Biochemist: The target is RNA 2',3'-cyclic phosphodiesterase from Vibrio: MRLFYALTFDTDTKTRITHYQKQLASHAIKGRLTRESNYHVTLEFIGEATPTEKKTLTEVLYQLDQCPQSIRVDHFGAFSVKGRQLVWLGVQQQAELMALQNRMRDRLNDMGFYAERRQYTPHITLGRNMTLRDKVHSLKAEMAELPVYSLALMESKRVGDVLVYEAIEEVLPA

The starting minibinder is: MKLTEDEQRIYNLLLEFVRRNGLSDEVEELILSVYYQYLEDDDDGDDNDASSFLMKYLRETGPGIISESNIENLVDFVDLFF

Predicted complex (target, then binder):
Amino acid sequence: MRLFYALTFDTDTKTRITHYQKQLASHAIKGRLTRESNYHVTLEFIGEATPTEKKTLTEVLYQLDQCPQSIRVDHFGAFSVKGRQLVWLGVQQQAELMALQNRMRDRLNDMGFYAERRQYTPHITLGRNMTLRDKVHSLKAEMAELPVYSLALMESKRVGDVLVYEAIEEVLPA
Amino acid sequence: MKLTEDEQRIYNLLLEFVRRNGLSDEVEELILSVYYQYLEDDDDGDDNDASSFLMKYLRETGPGIISESNIENLVDFVDLFF
């Protein structure tokens, strides 16, 4: 079972995110758009986990017990590799979110999961392998507060050729 | 070869994956060599991204060196961070 931690969104919020993705798509020459059902903010990747490991990871989730009420988005960004871009909706590095990710990493290390400390850039991936007409920073994302549905332990699986992300354990905002 | 800042980010993720999974120097060398082949490849297809290339080429060249489970975990690791 392939696992990761993420912030999730409800259907109404995912619909709001599609409006940003449509802005991006209108400026795209080519690329692959993220499926609406897969919008999320990754906190940490785990990988293949046994049933015993899944139980420990669930314990970590509930020990954190601190799901943010919302996140704030305010820009488009991109990572560029080989002249193609992964394009994302940028999430502000608010102190609560950055502290949550940092505490999660510390708890994972304490429980024997290797989690290297690296710079964390929270984002919502909108598209991959993209070529845009203009530079990504010329696209303006209207600032918005997006409600968070849950802090979740997620499963990544392929159903045929379709990548599916599914929450298997969740903590809701207080 | 000098990597761009973003190419270096992926390079560093590949190294992190190797360390996290306790993979051998032989496996690391294979993963990195496939990544450099990706960077030099001229294919301009819509599905030609780092994770798709890594999956395909590691499956072709990696039998006896890297497990299928590690290939799939590597691809998901790359996809979820970049």
């Amino acid at each position: 079972m392939r696992l990761f931690y993420a912030l999730t969104f409800d259907t109404d919020t995912k619909t709001r995110i599609t409006h940003y993705q449509k802005q991006l798509a209108s400026h795209a020459i080519k690329g692959r758009l993220t499926r609406e059902s897969n919008y999320h903010v990754t906190l940490e990747f785990i990988g293949e986990a046994t049933p015993t490991e899944k139980k420990t990871l669930t314990e970590v989730l509930y020990q954190l017990d601190q799901c943010p009420q919302s996140i704030r988005v305010d820009h488009f960004g991109a990572f560029s590799v080989k002249g193609r871009q992964l394009v994302w909706l940028g999430v502000q590095q608010q102190a609560e979110l950055m502290a949550l990710q940092n505490r999660m990493r510390d708890r994972l290390n304490d429980m024997g999961f290797y989690a290297e400390r690296r710079q964390y850039t929270p984002h919502i991936t909108l598209g991959r392998n993209m070529t845009l007409r203009d530079k990504v920073h010329s696209l303006k994302a209207e600032m918005a507060e997006l409600p968070v549905y849950s802090l979740a332990l997620m499963e990544s699986k392929r159903v045929g050729d379709v990548l599916v992300y599914e929450a298997i354990e969740e903590v809701l905002p207080a | 070869m000098k990597l761009t800042e973003d190419e270096q980010r992926i390079y560093n993720l590949l190294l992190e994956f190797v360390r996290r999974n306790g993979l051998s120097d032989e496996v690391e060398e294979l993963i990195l060599s496939v990544y450099y082949q990706y960077l030099e490849d001229d294919d301009d297809g819509d599905d030609n991204d780092a994770s798709s290339f890594l999956m395909k080429y590691l499956r072709e060249t990696g039998p006896g060196i890297i497990s299928e489970s590690n290939i799939e975990n590597l691809v998901d690791f790359v996809d979820l961070f970049f």

All structures and outcomes here are computed predictions, untested by experiment.

In which direction do the binder replacements p.Asp47Pro and p.Asp49Asn push binding?

Structural biologist: Sharply downward, in the prediction. Binder loop residue Asp49 pairs with target Arg32, which Asp47 only grazes. Neutralizing that pair or stiffening the loop could be responsible, but this candidate cannot be placed reliably on the target.

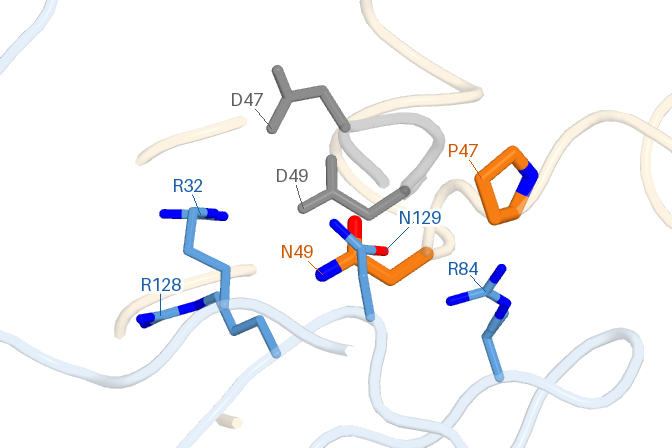
Binder p.Asp47Pro and p.Asp49Asn near target Arg32 and Asn129, with old side chains gray, new ones orange and target residues blue. Each close-up shows one of several predicted models, with close polar atoms joined by dashes; a bond that most other predictions lack is treated as absent in the text.

Biochemist: Tell me if p.Asp6Asn with p.Glu7Gln compromises binding.

Structural biologist: Yes, predicted binding is severely compromised. In the binder's first helix, Asp6 rests against target Phe79 and hydrogen-bonds to the target's Ser80 backbone; Glu7 makes little contact. The lost charges may matter, though no dependable complex emerges to show how.

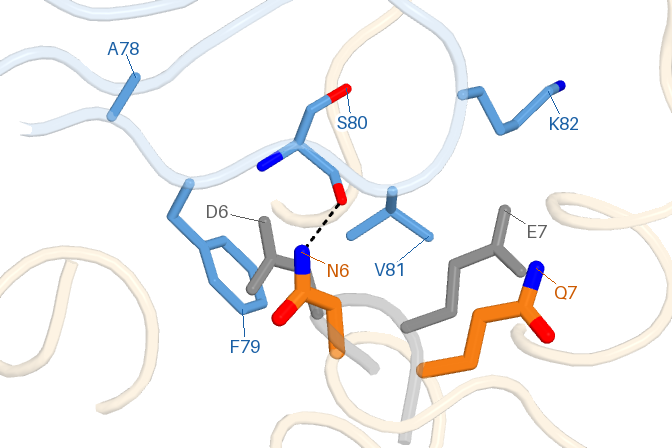
Binder p.Asp6Asn and p.Glu7Gln beside target Phe79, Ser80 and Val81.

Biochemist: Does p.Tyr35Asn with p.Phe81Ile help or hurt?

Structural biologist: Hurts badly, as modelled. Binder Phe81 lies against target Glu44, Phe45 and Arg118, while binder Tyr35 has no stable target contact and might support the fold. The candidate's placement is uncertain, and either replacement could be responsible.

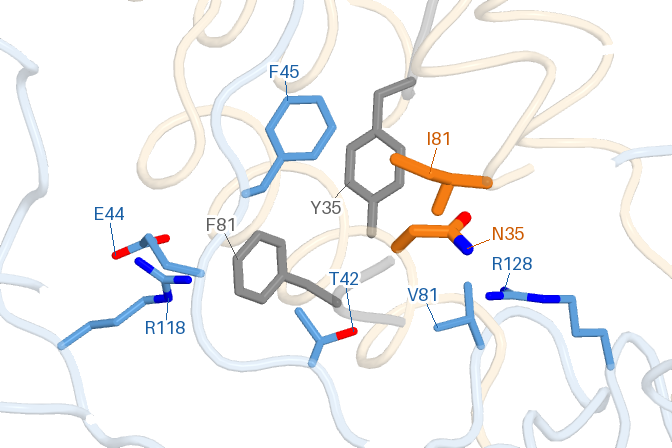
Binder p.Tyr35Asn and p.Phe81Ile, overlaid on the earlier pose, with target Glu44, Phe45 and Arg118.

Biochemist: Do p.Met55Tyr and p.Phe82Leu make a better or a worse binder?

Structural biologist: A far better predicted binder, which becomes the working design. The binder's terminal Leu82 keeps contact with target Phe79, gives up target Leu86, and moves its backbone hydrogen bond from target Arg128 to His123. Perhaps the smaller side chain seats the terminus better. However, binder Tyr55 newly brushes target Arg158, so the credit cannot be separated.

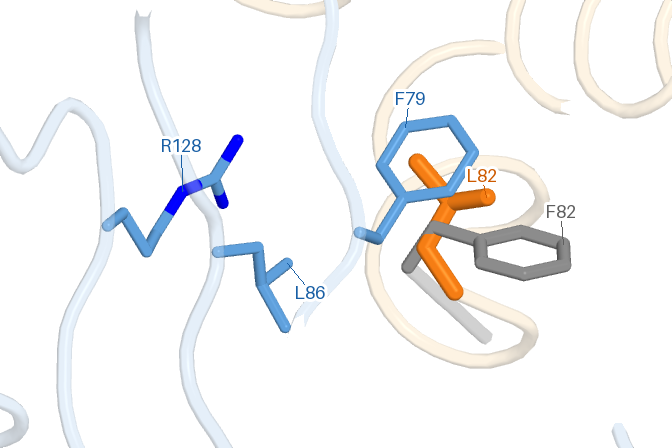
Binder p.Phe82Leu among target Phe79, Leu86 and Arg128.

Biochemist: Does p.Asn48Leu with p.Asp49Met impair binding?

Structural biologist: Yes, predicted binding is impaired. Leucine settles against target Arg84 and methionine against target Leu86 and Asn129, but the salt bridge to target Arg32 disappears. Hydrophobic contact seems a poor substitute for that charge pair.

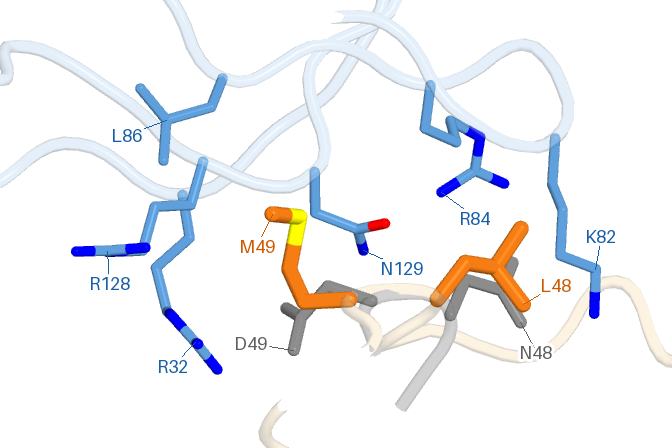
Binder p.Asn48Leu and p.Asp49Met near target Arg32, Arg84, Leu86 and Asn129.

Biochemist: Which way do p.Tyr38Trp and p.Leu82Phe push binding?

Structural biologist: Downward, as computed. Tryptophan preserves tyrosine's contacts with target Val81 and Lys82, while phenylalanine returns the terminal backbone bond from target His123 to Arg128. That fits a preference for leucine, although tryptophan's bulk could also cost something.

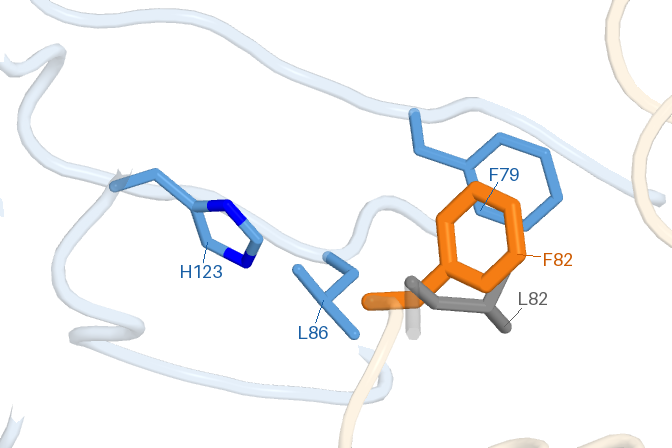
Binder p.Leu82Phe with target Phe79, Leu86 and His123.

Biochemist: Tell me if p.Asp6Val with p.Asp49Tyr compromises binding.

Structural biologist: Yes, modelled binding is compromised. Valine still touches target Phe79 but cannot hydrogen-bond to target Ser80. Tyrosine trades the bridge to target Arg32 for contact with target Leu86 and Asn129. Both lost polar interactions plausibly contribute.

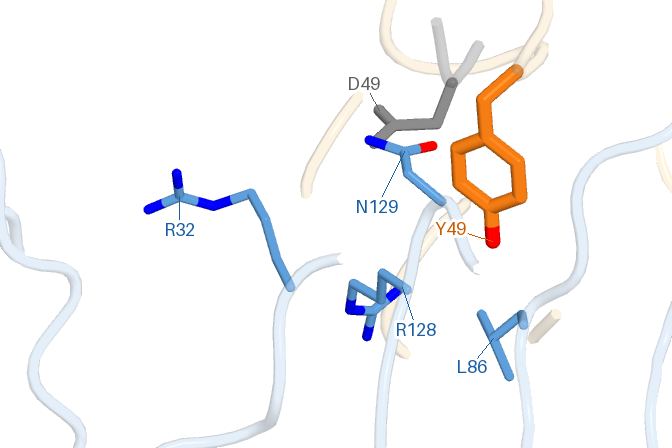
Binder p.Asp49Tyr near target Arg32, Leu86 and Asn129.

Biochemist: Does p.Asp6Gln with p.Phe77Arg help or hurt?

Structural biologist: Hurts greatly, in the prediction, leaving no trustworthy arrangement. Glutamine alters the partner of target Ser80, and arginine puts a charge where a ring meets target Phe45. Either might disrupt docking.

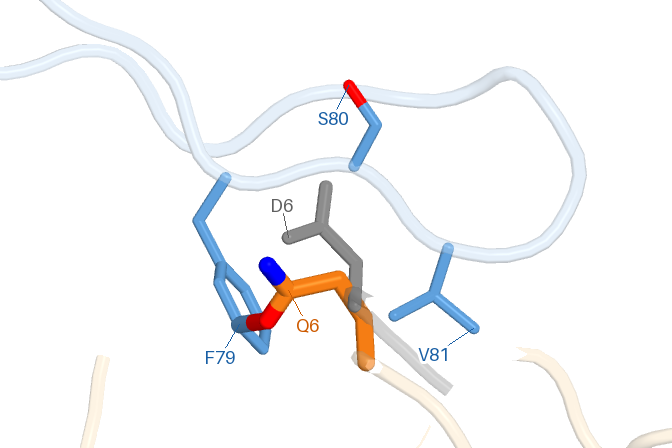
Binder p.Asp6Gln beside target Phe79, Ser80 and Val81.

Biochemist: Is the binder better or worse with p.Phe77Tyr and p.Leu80Phe?

Structural biologist: Worse, as predicted. Both fourth-helix positions still touch target Phe45, and binder Phe80 keeps target Phe4 and Tyr165 while adding Ser156. Binder Asn73, however, loses its bond to target Glu48's backbone, so the extra bulk may shift the helix.

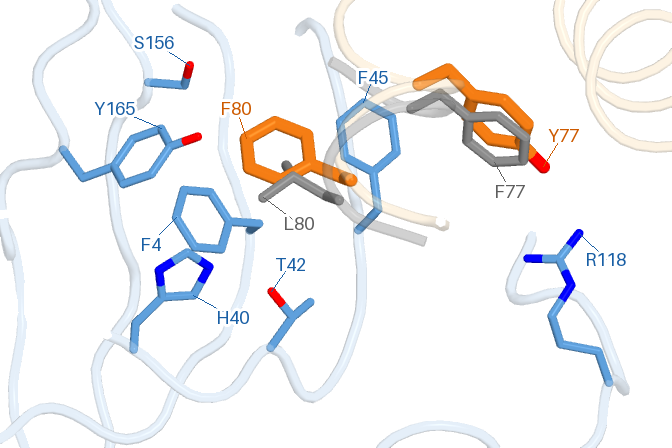
Binder p.Phe77Tyr and p.Leu80Phe among target Phe4, Phe45, Ser156 and Tyr165.

Biochemist: Does p.Tyr38Glu with p.Phe81Tyr impair binding?

Structural biologist: Yes, computed binding is impaired. Glutamate gains a salt bridge to target Lys82 but sacrifices the ring's packing against target Val81 and Lys82. Binder Tyr81 adds hydrogen bonds to target Glu44 and the Phe45 backbone. These polar gains may not repay the lost packing and the cost of shedding water.

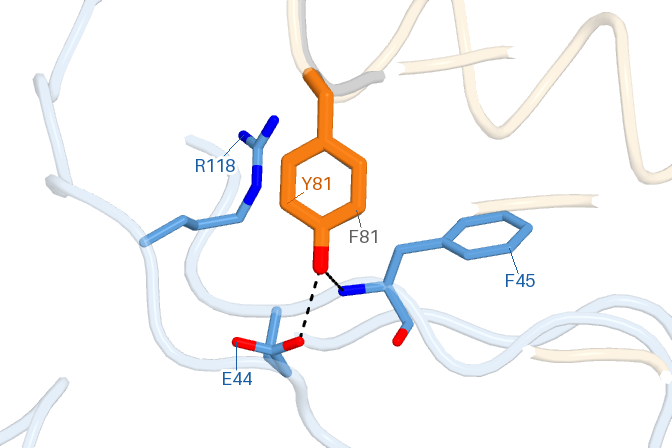
Binder p.Phe81Tyr with target Glu44, Phe45 and Arg118.

Biochemist: In which direction do p.Arg9Met and p.Asn73Arg push binding?

Structural biologist: Steeply downward, as modelled. Binder Arg9 leans on target Phe79, and binder Asn73 fits against target Gly47 and Glu48. Methionine may forfeit a cation–aromatic attraction, or arginine may crowd its site; the new geometry is too uncertain to tell.

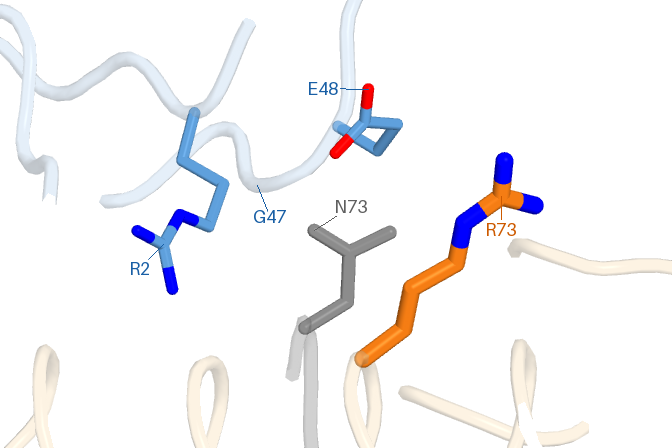
Binder p.Asn73Arg near target Arg2, Gly47 and Glu48.

Biochemist: Tell me if p.Gly45Tyr with p.Asp79Glu compromises binding.

Structural biologist: Yes, it is expected to. Binder Tyr45 gains backbone bonds to target Arg84 and Asn129, but binder Glu79 touches target Arg128 without aspartate's salt bridge. The longer acid may misplace its charge, or the loop may need glycine's flexibility.

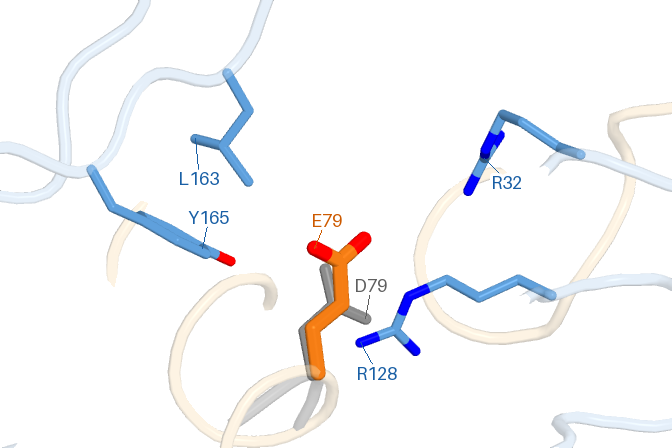
Binder p.Asp79Glu near target Arg128 and Tyr165.

Biochemist: Does p.Thr4Asn with p.Phe81Thr help or hurt?

Structural biologist: Helps greatly, by prediction, and this candidate becomes the working design. Binder position 4, previously without a steady partner, now hydrogen-bonds to target Ser80's backbone, and binder Glu7 and Ile10 engage target Lys82 and Val81, respectively. Binder Thr81 merely skims target Phe45 and Arg118. Better anchoring around the first helix could explain the gain, as could relief from the ring's bulk.

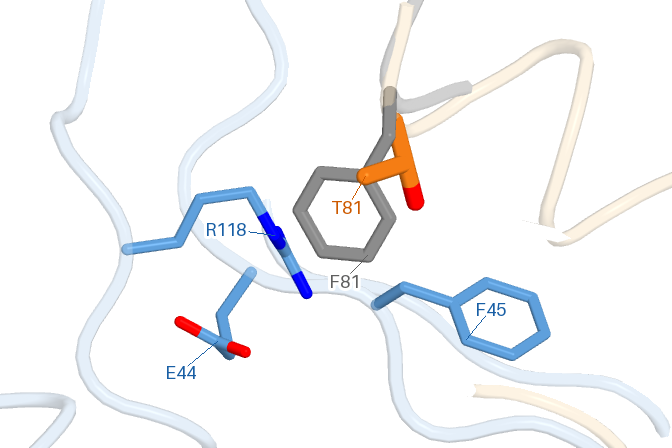
Binder p.Phe81Thr with target Glu44, Phe45 and Arg118.

Biochemist: Do p.Tyr38Phe and p.Asn73Ser make a better or a worse binder?

Structural biologist: Neither; predicted binding stays comparable, so the working design stands. Phenylalanine retains the contacts with target Val81 and Lys82, suggesting the hydroxyl is dispensable. Serine loses asparagine's bond to target Glu48, but binder Ser69 gains one there, perhaps compensating.

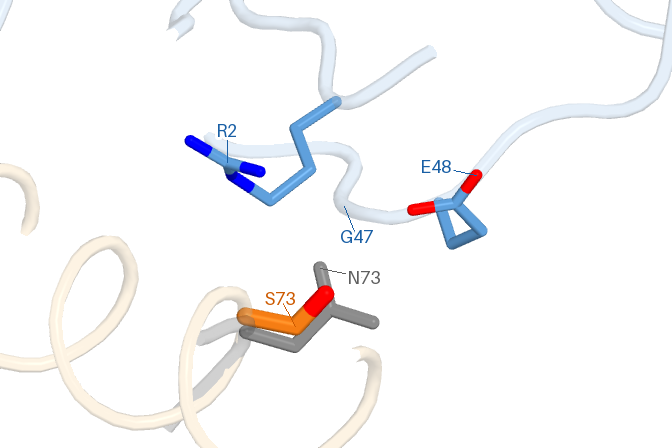
Binder p.Asn73Ser near target Arg2, Gly47 and Glu48.

Biochemist: Does p.Asp46Glu with p.Asn73Ser impair binding?

Structural biologist: No; modelled binding is left about intact, and neither replacement is kept. Glutamate loses a backbone bond to target Asn129, and serine again loosens contact with target Glu48. Neither interaction appears essential.

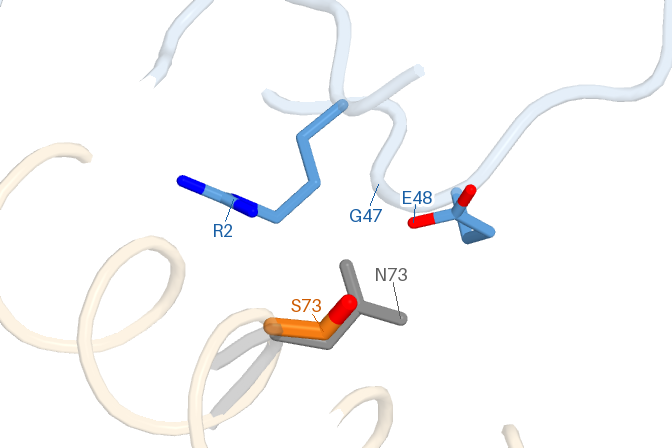
Binder p.Asn73Ser beside target Arg2, Gly47 and Glu48.

Biochemist: Which design is best overall?

Structural biologist: The one carrying p.Thr4Asn, p.Met55Tyr, p.Phe81Thr and p.Phe82Leu, predicted to bind far better than the start, with a confidently modelled interface: MKLNEDEQRIYNLLLEFVRRNGLSDEVEELILSVYYQYLEDDDDGDDNDASSFLYKYLRETGPGIISESNIENLVDFVDLTL

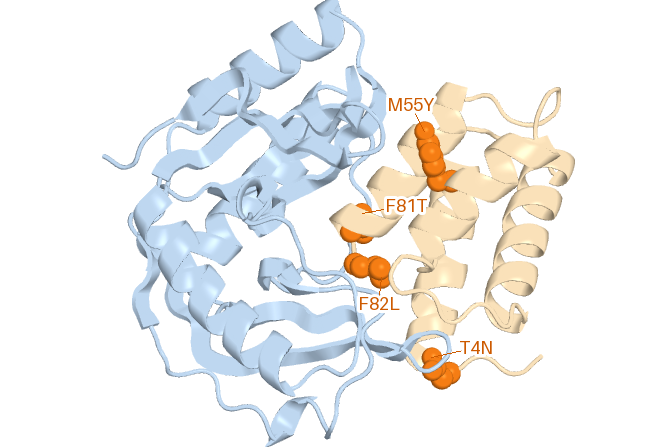
The final complex, with the target pale blue, the binder pale orange and side chains differing from the start as orange spheres.

Biochemist: What does this target want from a binder?

Structural biologist: The predictions favor hydrophobic contacts surrounded by well-placed acids. Binder Phe77 and Leu80 cover target Phe45, and a tyrosine or phenylalanine at binder position 38 lies against target Val81 and Lys82. Binder Asp49, Asp76 and Asp79 pair with target Arg32, Arg2 and Arg128, respectively, while binder Asn4, Asp6 and Arg9 hold the target strand at Phe79 and Ser80. At the binder's end, the favored combination is a small threonine at 81 and an aliphatic leucine at 82.

Because replacements come in pairs, individual preferences remain inferences. Still, the predictions argue against removing the binder's acids at 6 and 49, enlarging its side chains at 77 and 80, or introducing charge at 38, 73 or 77. Added contacts alone do not ensure better predicted binding.